# Mutating a nanobody against an ACT domain-containing protein

The starting design is a nanobody that lies across strands and loops of an ACT domain-containing protein, with its CDR2 loop reaching a helix. All structures and effects described here come from computational prediction, not measurement.

Target sequence: MIIKQLSIFLENKSGRLTEVTAVLGKNNINITALSVADTSEYGILRLIVSSPEKAVELLKEAGFSVSLTNVICIVVPHKPGALYKALEIFSKENISIEYMYAFEMNGKASVIMKVTDIDSSISILKKHKLELLKANDVYTI

Starting nanobody: QLQLVESGGGLVQAGGSMRLSCAASRNISSYTVGWHRQAPGKQRELVAKITSKRAIYADSVKGRFTISRDNTKNTVYLQMNSLKVEDTAVYYCAALDLERFERYWGQGTQVTVSS

In silico complex, binder last:
Amino acid sequence: MIIKQLSIFLENKSGRLTEVTAVLGKNNINITALSVADTSEYGILRLIVSSPEKAVELLKEAGFSVSLTNVICIVVPHKPGALYKALEIFSKENISIEYMYAFEMNGKASVIMKVTDIDSSISILKKHKLELLKANDVYTI
Amino acid sequence: QLQLVESGGGLVQAGGSMRLSCAASRNISSYTVGWHRQAPGKQRELVAKITSKRAIYADSVKGRFTISRDNTKNTVYLQMNSLKVEDTAVYYCAALDLERFERYWGQGTQVTVSS
């Protein structure tokens, strides 16, 4: 249930995103999901990839500041209000979401989430019968 | 939270050498650390950074400056050789926490290169 996300520090420099995708592509690492968060000084590129440990080492060797971040992925129906109903559970159980981003997989919305206490959150969300993807299911898309 | 303290700055003649130190208040072995500088009237610029795997340098200092770290002392160094007048600036230590993506700055140390 714990998924390894790449978190990549992007300096305010043209072409840095292209360089990341070039390193991954040269090494046959697929990108399943991507999000960019910008601050006034730098960006954070968040990636779900097919081989996260290999990718982090390749990017470190290429000179990027990168780490692996533990995240979860919930699956919600592609229906109005489905995400709201899922998020109500997070609110009721006081699960803090630091950030999230979504992608479509097999006609359903898959939502990557960084939560503060991941082991506790997984336990709670399973009790509420929320669908959580296993890491291999996310990496092989 | 994390505190960084620079030392080793001062006055040096062109062609000379100087070593800057940055002492961290806690273990920074997992951080990306680096040196930036700000000359009068210019924007702050990256000079050098070091990750767990690599050191990266601005073109203007390649071959003259060397960044290193001693994780047992929680200290980062910048060895500056063949100094030029244009290297005159306030030098700042920076550290990036790769878990929270939070960046910390030192207060700076003045480096003055005289001709």

Residues are numbered sequentially along each chain, not by an antibody scheme. In CDR1, T32 hydrogen-bonds to target S65. In CDR2, K49 and K53 form salt bridges with target E11 and E57 respectively, R54 bonds to the backbone of target E61, and I56 rests on target G63. In CDR3, L96, F101 and R103 gather around target F9, while the backbone of L98 bonds to target S67. Each mutant is built on and compared with the current lead, the best design so far.

## R54Y

Incorporating R54Y is predicted to reduce affinity. The CDR2 arginine donates a hydrogen bond to the backbone of target E61, which a stiffer, neutral tyrosine may not reproduce here. The mutant cannot be placed reliably on the target, so that explanation is tentative. The starting design remains the lead.

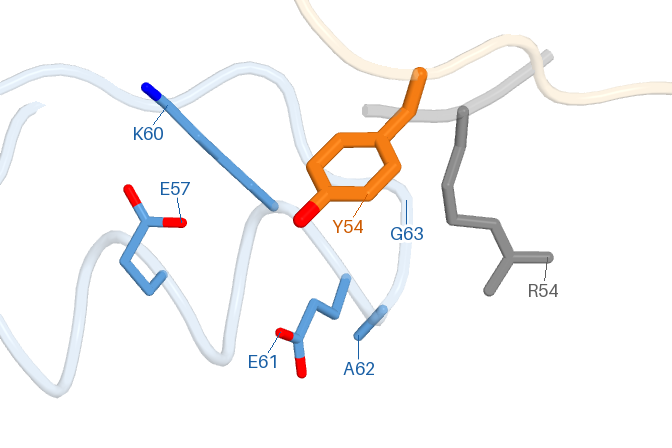
R54Y is shown near target E57, K60, E61, A62 and G63, with the old side chain gray, the new one orange and target residues blue. The close-ups each come from a single predicted structure, whose polar contacts are dashed; the text counts only contacts that most of the models share.

## K53L, L96V and R103K

If these mutations go ahead, the current lead is expected to remain the better binder. Leucine cannot keep K53's salt bridge with target E57, and the CDR3 changes shrink side chains that touch target F9. Either loss could matter, but no dependable pose emerges to distinguish them.

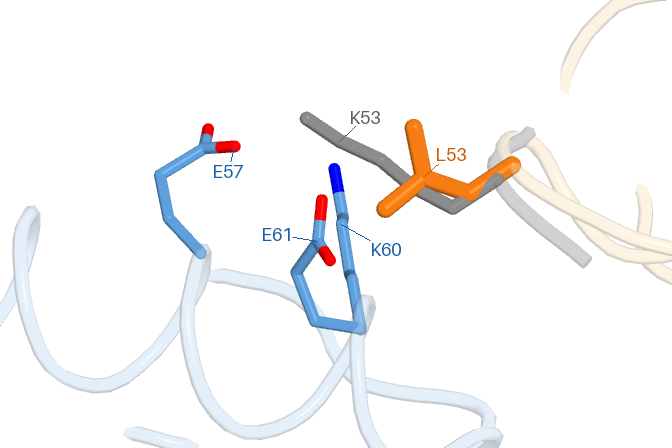
K53L is shown with target E57, K60 and E61.

## T32E, R54Y and L98M

This mutant shows far better predicted binding and becomes the current lead. E32 keeps the hydrogen bond to target S65. Y54 trades arginine's bond to the target backbone for packing against target K60 and E61. M98 retains the backbone bond to target S67 and extends its packing from S65 to V66 and S67, plausibly because an unbranched chain can lie along the strand.

Binder K49 now bonds to target S65 and the G63 backbone, and no longer sits near the like charge of target R16. No single mutation can take the credit, but R54Y, unfavorable alone, can evidently belong to a favorable combination.

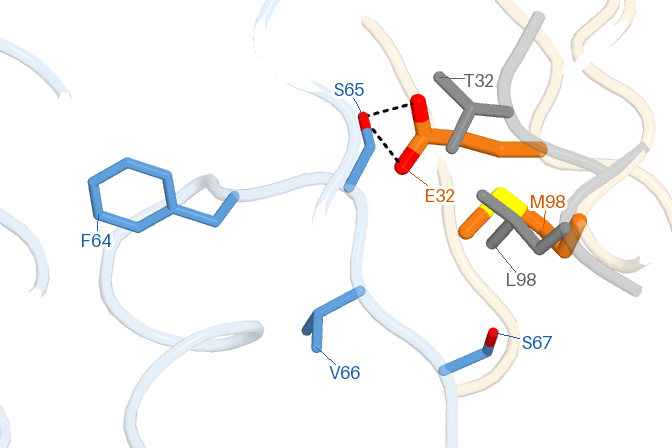
L98M and T32E appear beside target F64, S65, V66 and S67.

## E32S and I56Q

When E32S and I56Q are introduced, the modelled complex is weaker, and neither is kept. S32 still hydrogen-bonds to target S65 but no longer packs against it, while Q56 touches target G63 as isoleucine does. Binder K49 is again close to target R16. One possibility is that the negative E32 helps hold that lysine away from repulsion.

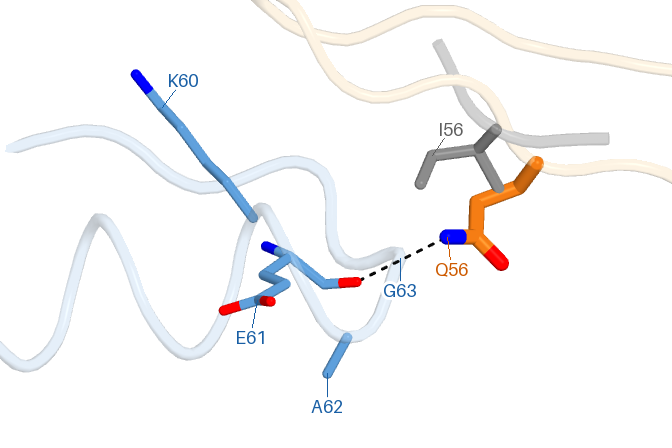
I56Q is drawn with target K60, E61, A62 and G63.

## K49T, K53H and R103L

Incorporating this set is predicted to reduce affinity sharply, so the lead stands. In the lead, K49 bonds to target G63 and S65, K53 pairs with target E57, and R103 pairs with target E11. The shorter, largely uncharged replacements probably cannot sustain this polar network, although the mutant gives no trustworthy pose to inspect.

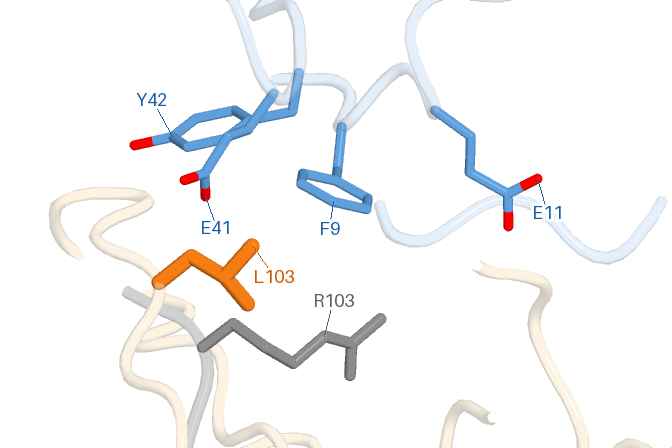
R103L is shown among target F9, E11, E41 and Y42.

## M98F and R103K

If both CDR3 changes are made, the current lead keeps its advantage in predicted binding. F98 adds contact with target F9 but loses the backbone bond to target S67. K103 rests against target Y42 instead of pairing with E11, and binder I56 leaves target G63. Keeping a positive charge does not guarantee keeping a salt bridge, perhaps because lysine lacks arginine's reach and broad bonding group.

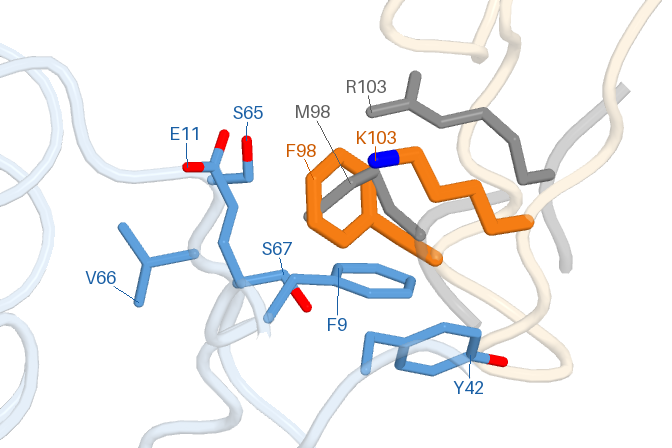
M98F and R103K appear with target F9, E11, Y42, S65, V66 and S67.

## Y54F, I56Y and D97P

This mutant shows far poorer computed binding and is set aside. Position 54 loses its hydroxyl beside the target helix, and position 56 gains a ring near target G63. D97 has no steady target contact, but proline restricts the backbone and could distort CDR3 between L96 and M98. Without a reliable pose, the cause stays unresolved.

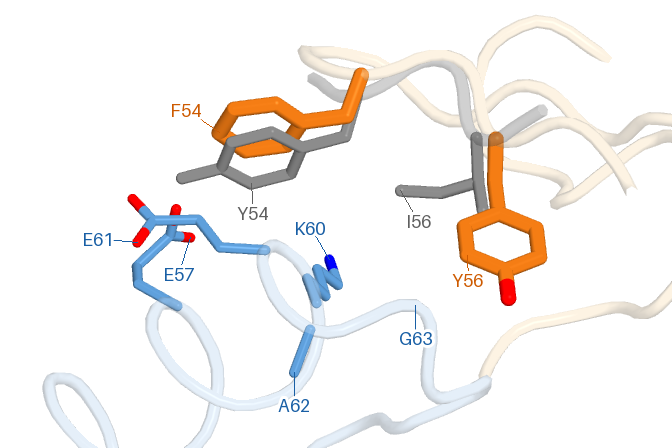
Y54F and I56Y are shown near target E57, K60, E61, A62 and G63.

## K53R, I56R and F101M

With these mutations, the predicted complex is about as tight as before, and the lead is unchanged. R53 preserves the salt bridge to target E57, R56 still lies against target G63, and M101 covers target S7, F9 and I44 as phenylalanine does. Methionine seems a workable hydrophobic substitute in this combination.

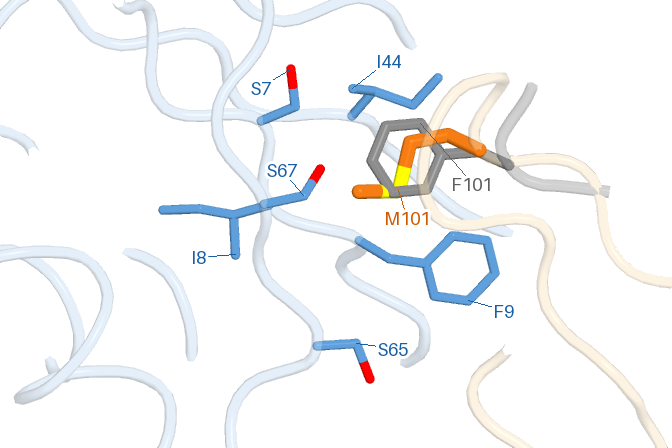
F101M is drawn with target S7, I8, F9, I44, S65 and S67.

## I56Y

Incorporating I56Y alone is expected to leave affinity about the same, so I56 stays. The ring touches target A62 as well as G63, and binder K49 gains packing against G63, yet the extra contact brings no clear benefit. This suggests that I56Y by itself does not explain the large loss seen with Y54F and D97P.

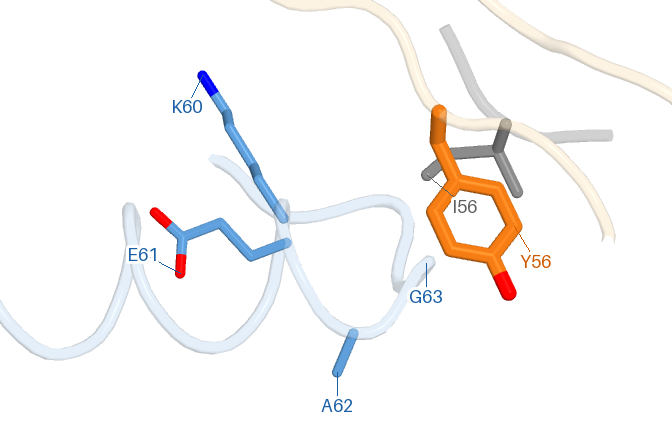
I56Y appears beside target K60, E61, A62 and G63.

## R103T

If R103T goes ahead, the current lead is predicted to bind better than the mutant. The CDR3 arginine forms a salt bridge with target E11, whereas the short, neutral threonine only grazes target F9. Because this mutation comes alone, it is more direct evidence that the charge pair matters, and R103 is retained.

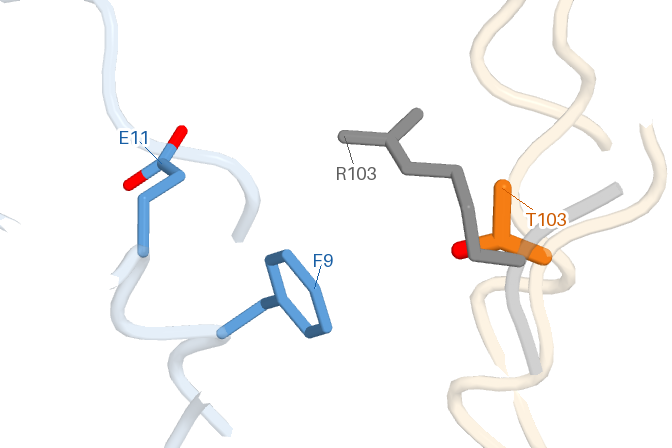
R103T is shown with target F9 and E11.

## S52D and R100Y

This mutant shows better modelled binding and takes over as the lead. Neither original residue contacts the target steadily. In CDR2, D52 now forms a salt bridge with target K60, while in CDR3, Y100 hydrogen-bonds to and lies against target E98. An acid complements lysine, and a hydroxyl can donate to glutamate, so either or both could supply the gain.

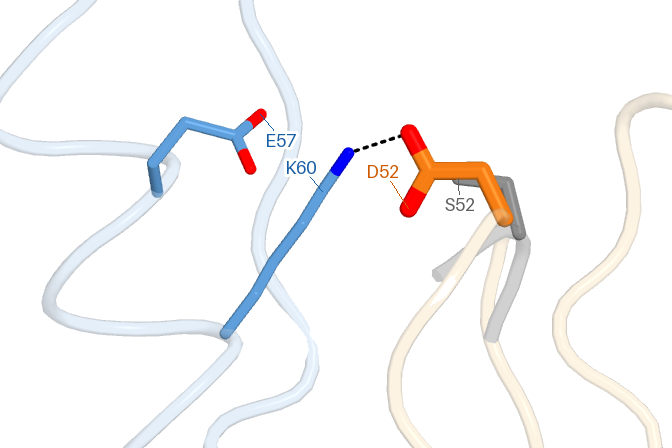
S52D is drawn beside target E57 and K60.

## L96F and F101Y

When these larger CDR3 side chains are introduced, the computed complex is weaker, and both are dropped. F96 still meets target F9, while Y101 keeps target F9 and I44 but exchanges S7 for Y42. Binder M98 loses its packing and backbone bond to target S67, and E32 loses packing against target S65. The added bulk may nudge the loop off the strand.

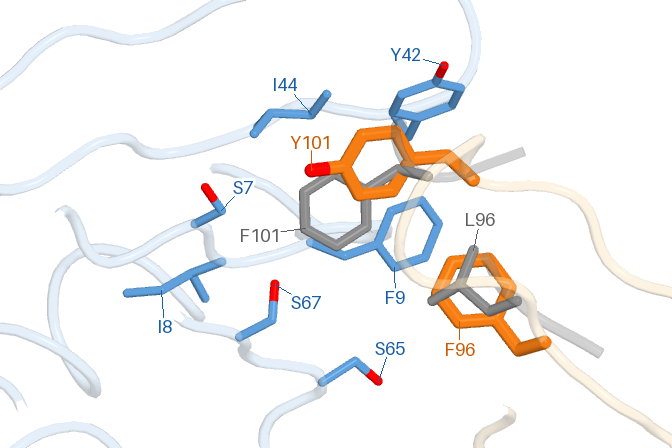
F101Y and L96F appear with target S7, I8, F9, Y42, I44, S65 and S67.

## Y54Q

Incorporating Y54Q is predicted to lower affinity, so Y54 stays. In the current lead, this tyrosine hydrogen-bonds to target E57 and lies across K60 and E61. Glutamine keeps only the K60 contact. The salt bridges from binder D52 and K53 also disappear, suggesting that the ring helps seat this part of CDR2 against the helix.

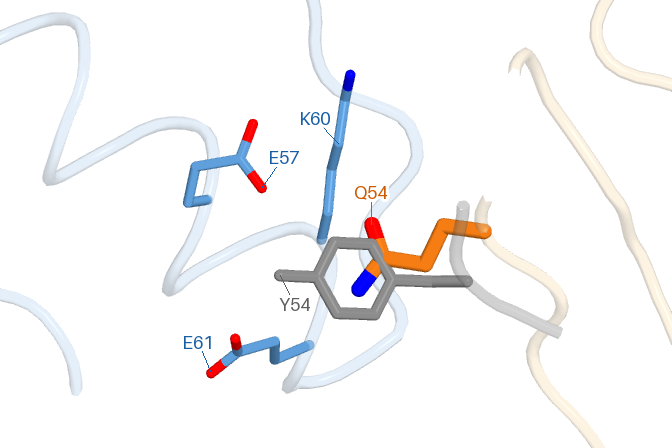
Y54Q is shown near target E57, K60 and E61.

## E32H and K53H

If both histidines go in, the current lead remains by far the better predicted binder. H32 keeps the hydrogen bond and packing with target S65, but H53 gives up the salt bridge to target E57 and merely brushes K60. Binder Y54 also loses its bond to E57. These contacts do not fully explain so large a drop, and removing the negative charge at position 32 may contribute.

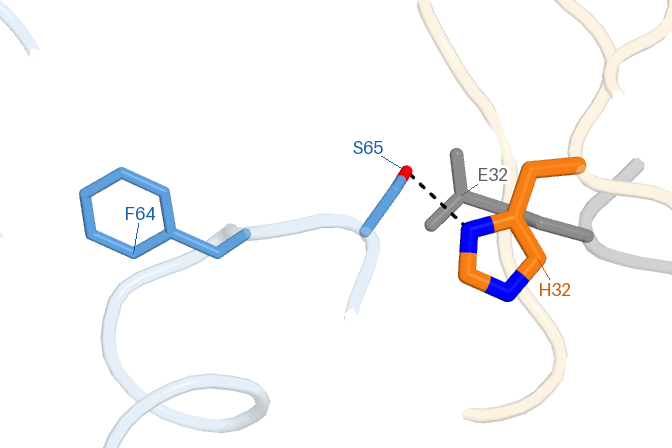
E32H is drawn with target F64 and S65.

## I56Y alongside D52 and Y100

On this background, the I56Y mutant shows essentially unchanged predicted binding and is not adopted. Tyrosine again extends the contact from target G63 to A62. Binder K49 and T51 gain packing against target G63 and K60 respectively, while K53 loses its salt bridge to target E57. Position 56 appears tolerant, with little reward for a larger side chain.

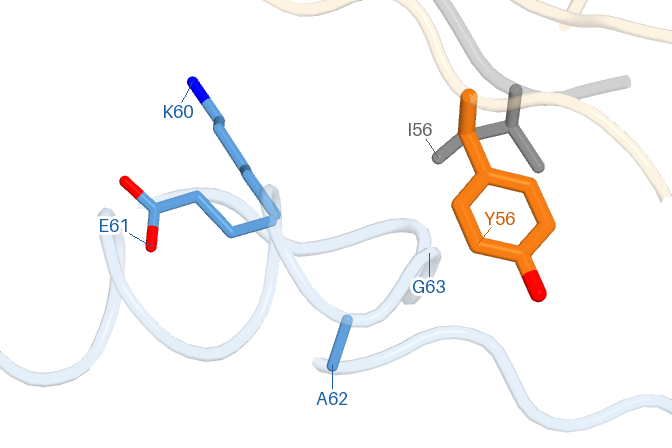
I56Y is shown with target K60, E61, A62 and G63.

## M98W, F101K and R103Q

When these CDR3 mutations are introduced, the modelled complex is far weaker, and the lead holds. No convincing pose is found, so only chemistry suggests reasons. Tryptophan may be too bulky along target S65 to S67, lysine brings charge to the hydrophobic patch at target F9 and I44, and neutral glutamine cannot form a salt bridge with target E11.

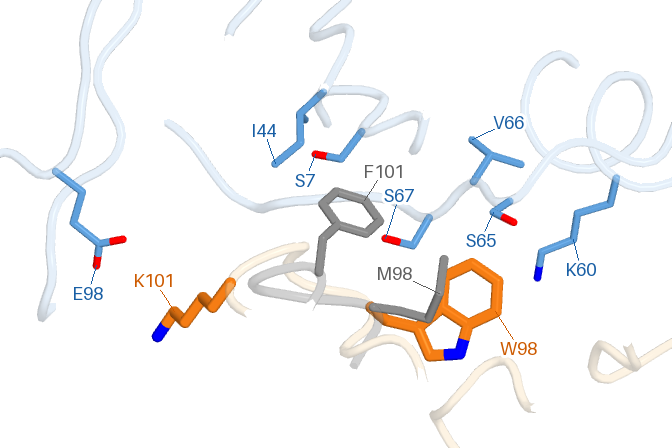
M98W and F101K appear with target S7, I44, K60, S65, V66, S67 and E98.

## T51Y

Incorporating T51Y is predicted to boost affinity, giving a new lead. The CDR2 threonine scarcely reaches target K60, whereas tyrosine packs against it, plausibly laying its ring along the lysine's hydrocarbon stem. Binder F101 also regains contact with target I8. The gain comes despite K53 losing its salt bridge to target E57, so that pair seems dispensable here.

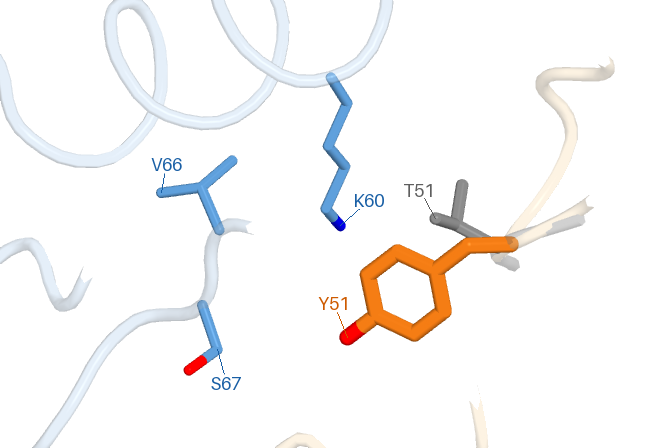
T51Y is drawn beside target K60, V66 and S67.

## The resulting design

The best design overall carries T32E, T51Y, S52D, R54Y, L98M and R100Y. It is predicted to bind far better than the starting nanobody, and its interface is modelled with confidence.

Final sequence: QLQLVESGGGLVQAGGSMRLSCAASRNISSYEVGWHRQAPGKQRELVAKIYDKYAIYADSVKGRFTISRDNTKNTVYLQMNSLKVEDTAVYYCAALDMEYFERYWGQGTQVTVSS

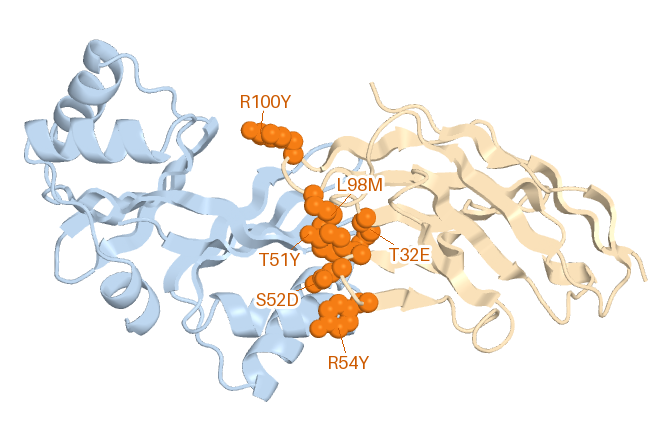
The whole final complex is shown with the target pale blue, the binder pale orange and the side chains that differ from the start as orange spheres.

## What this target wants from a binder

Along target G63 to S67, the predictions favor hydrogen bonding combined with flexible packing. Binder E32 and K49 bond to target S65, K49 also holds the G63 backbone, and M98 follows the strand while keeping its backbone bond to S67.

At the target helix, they favor tyrosines at binder positions 51 and 54, packed against target K60, with Y54 also reaching E57 and E61. Binder D52 pairs with K60, although it sits near the like charge of E57. Its benefit is never separated from that of Y100, whose contact with target E98 is not evident in the final interface.

Around target F9 and I44, they favor moderately sized hydrophobic residues, binder L96 and F101, with R103 nearby to pair with target E11. Binder position 56 is more permissive, accepting tyrosine without clear gain or loss.

The predictions argue against shortening R103 or replacing the Y54 ring with glutamine. Less certainly, since these mutations come in groups, they disfavor replacing E32 or K49, enlarging positions 96 and 98, placing charge at 101, or putting proline at 97.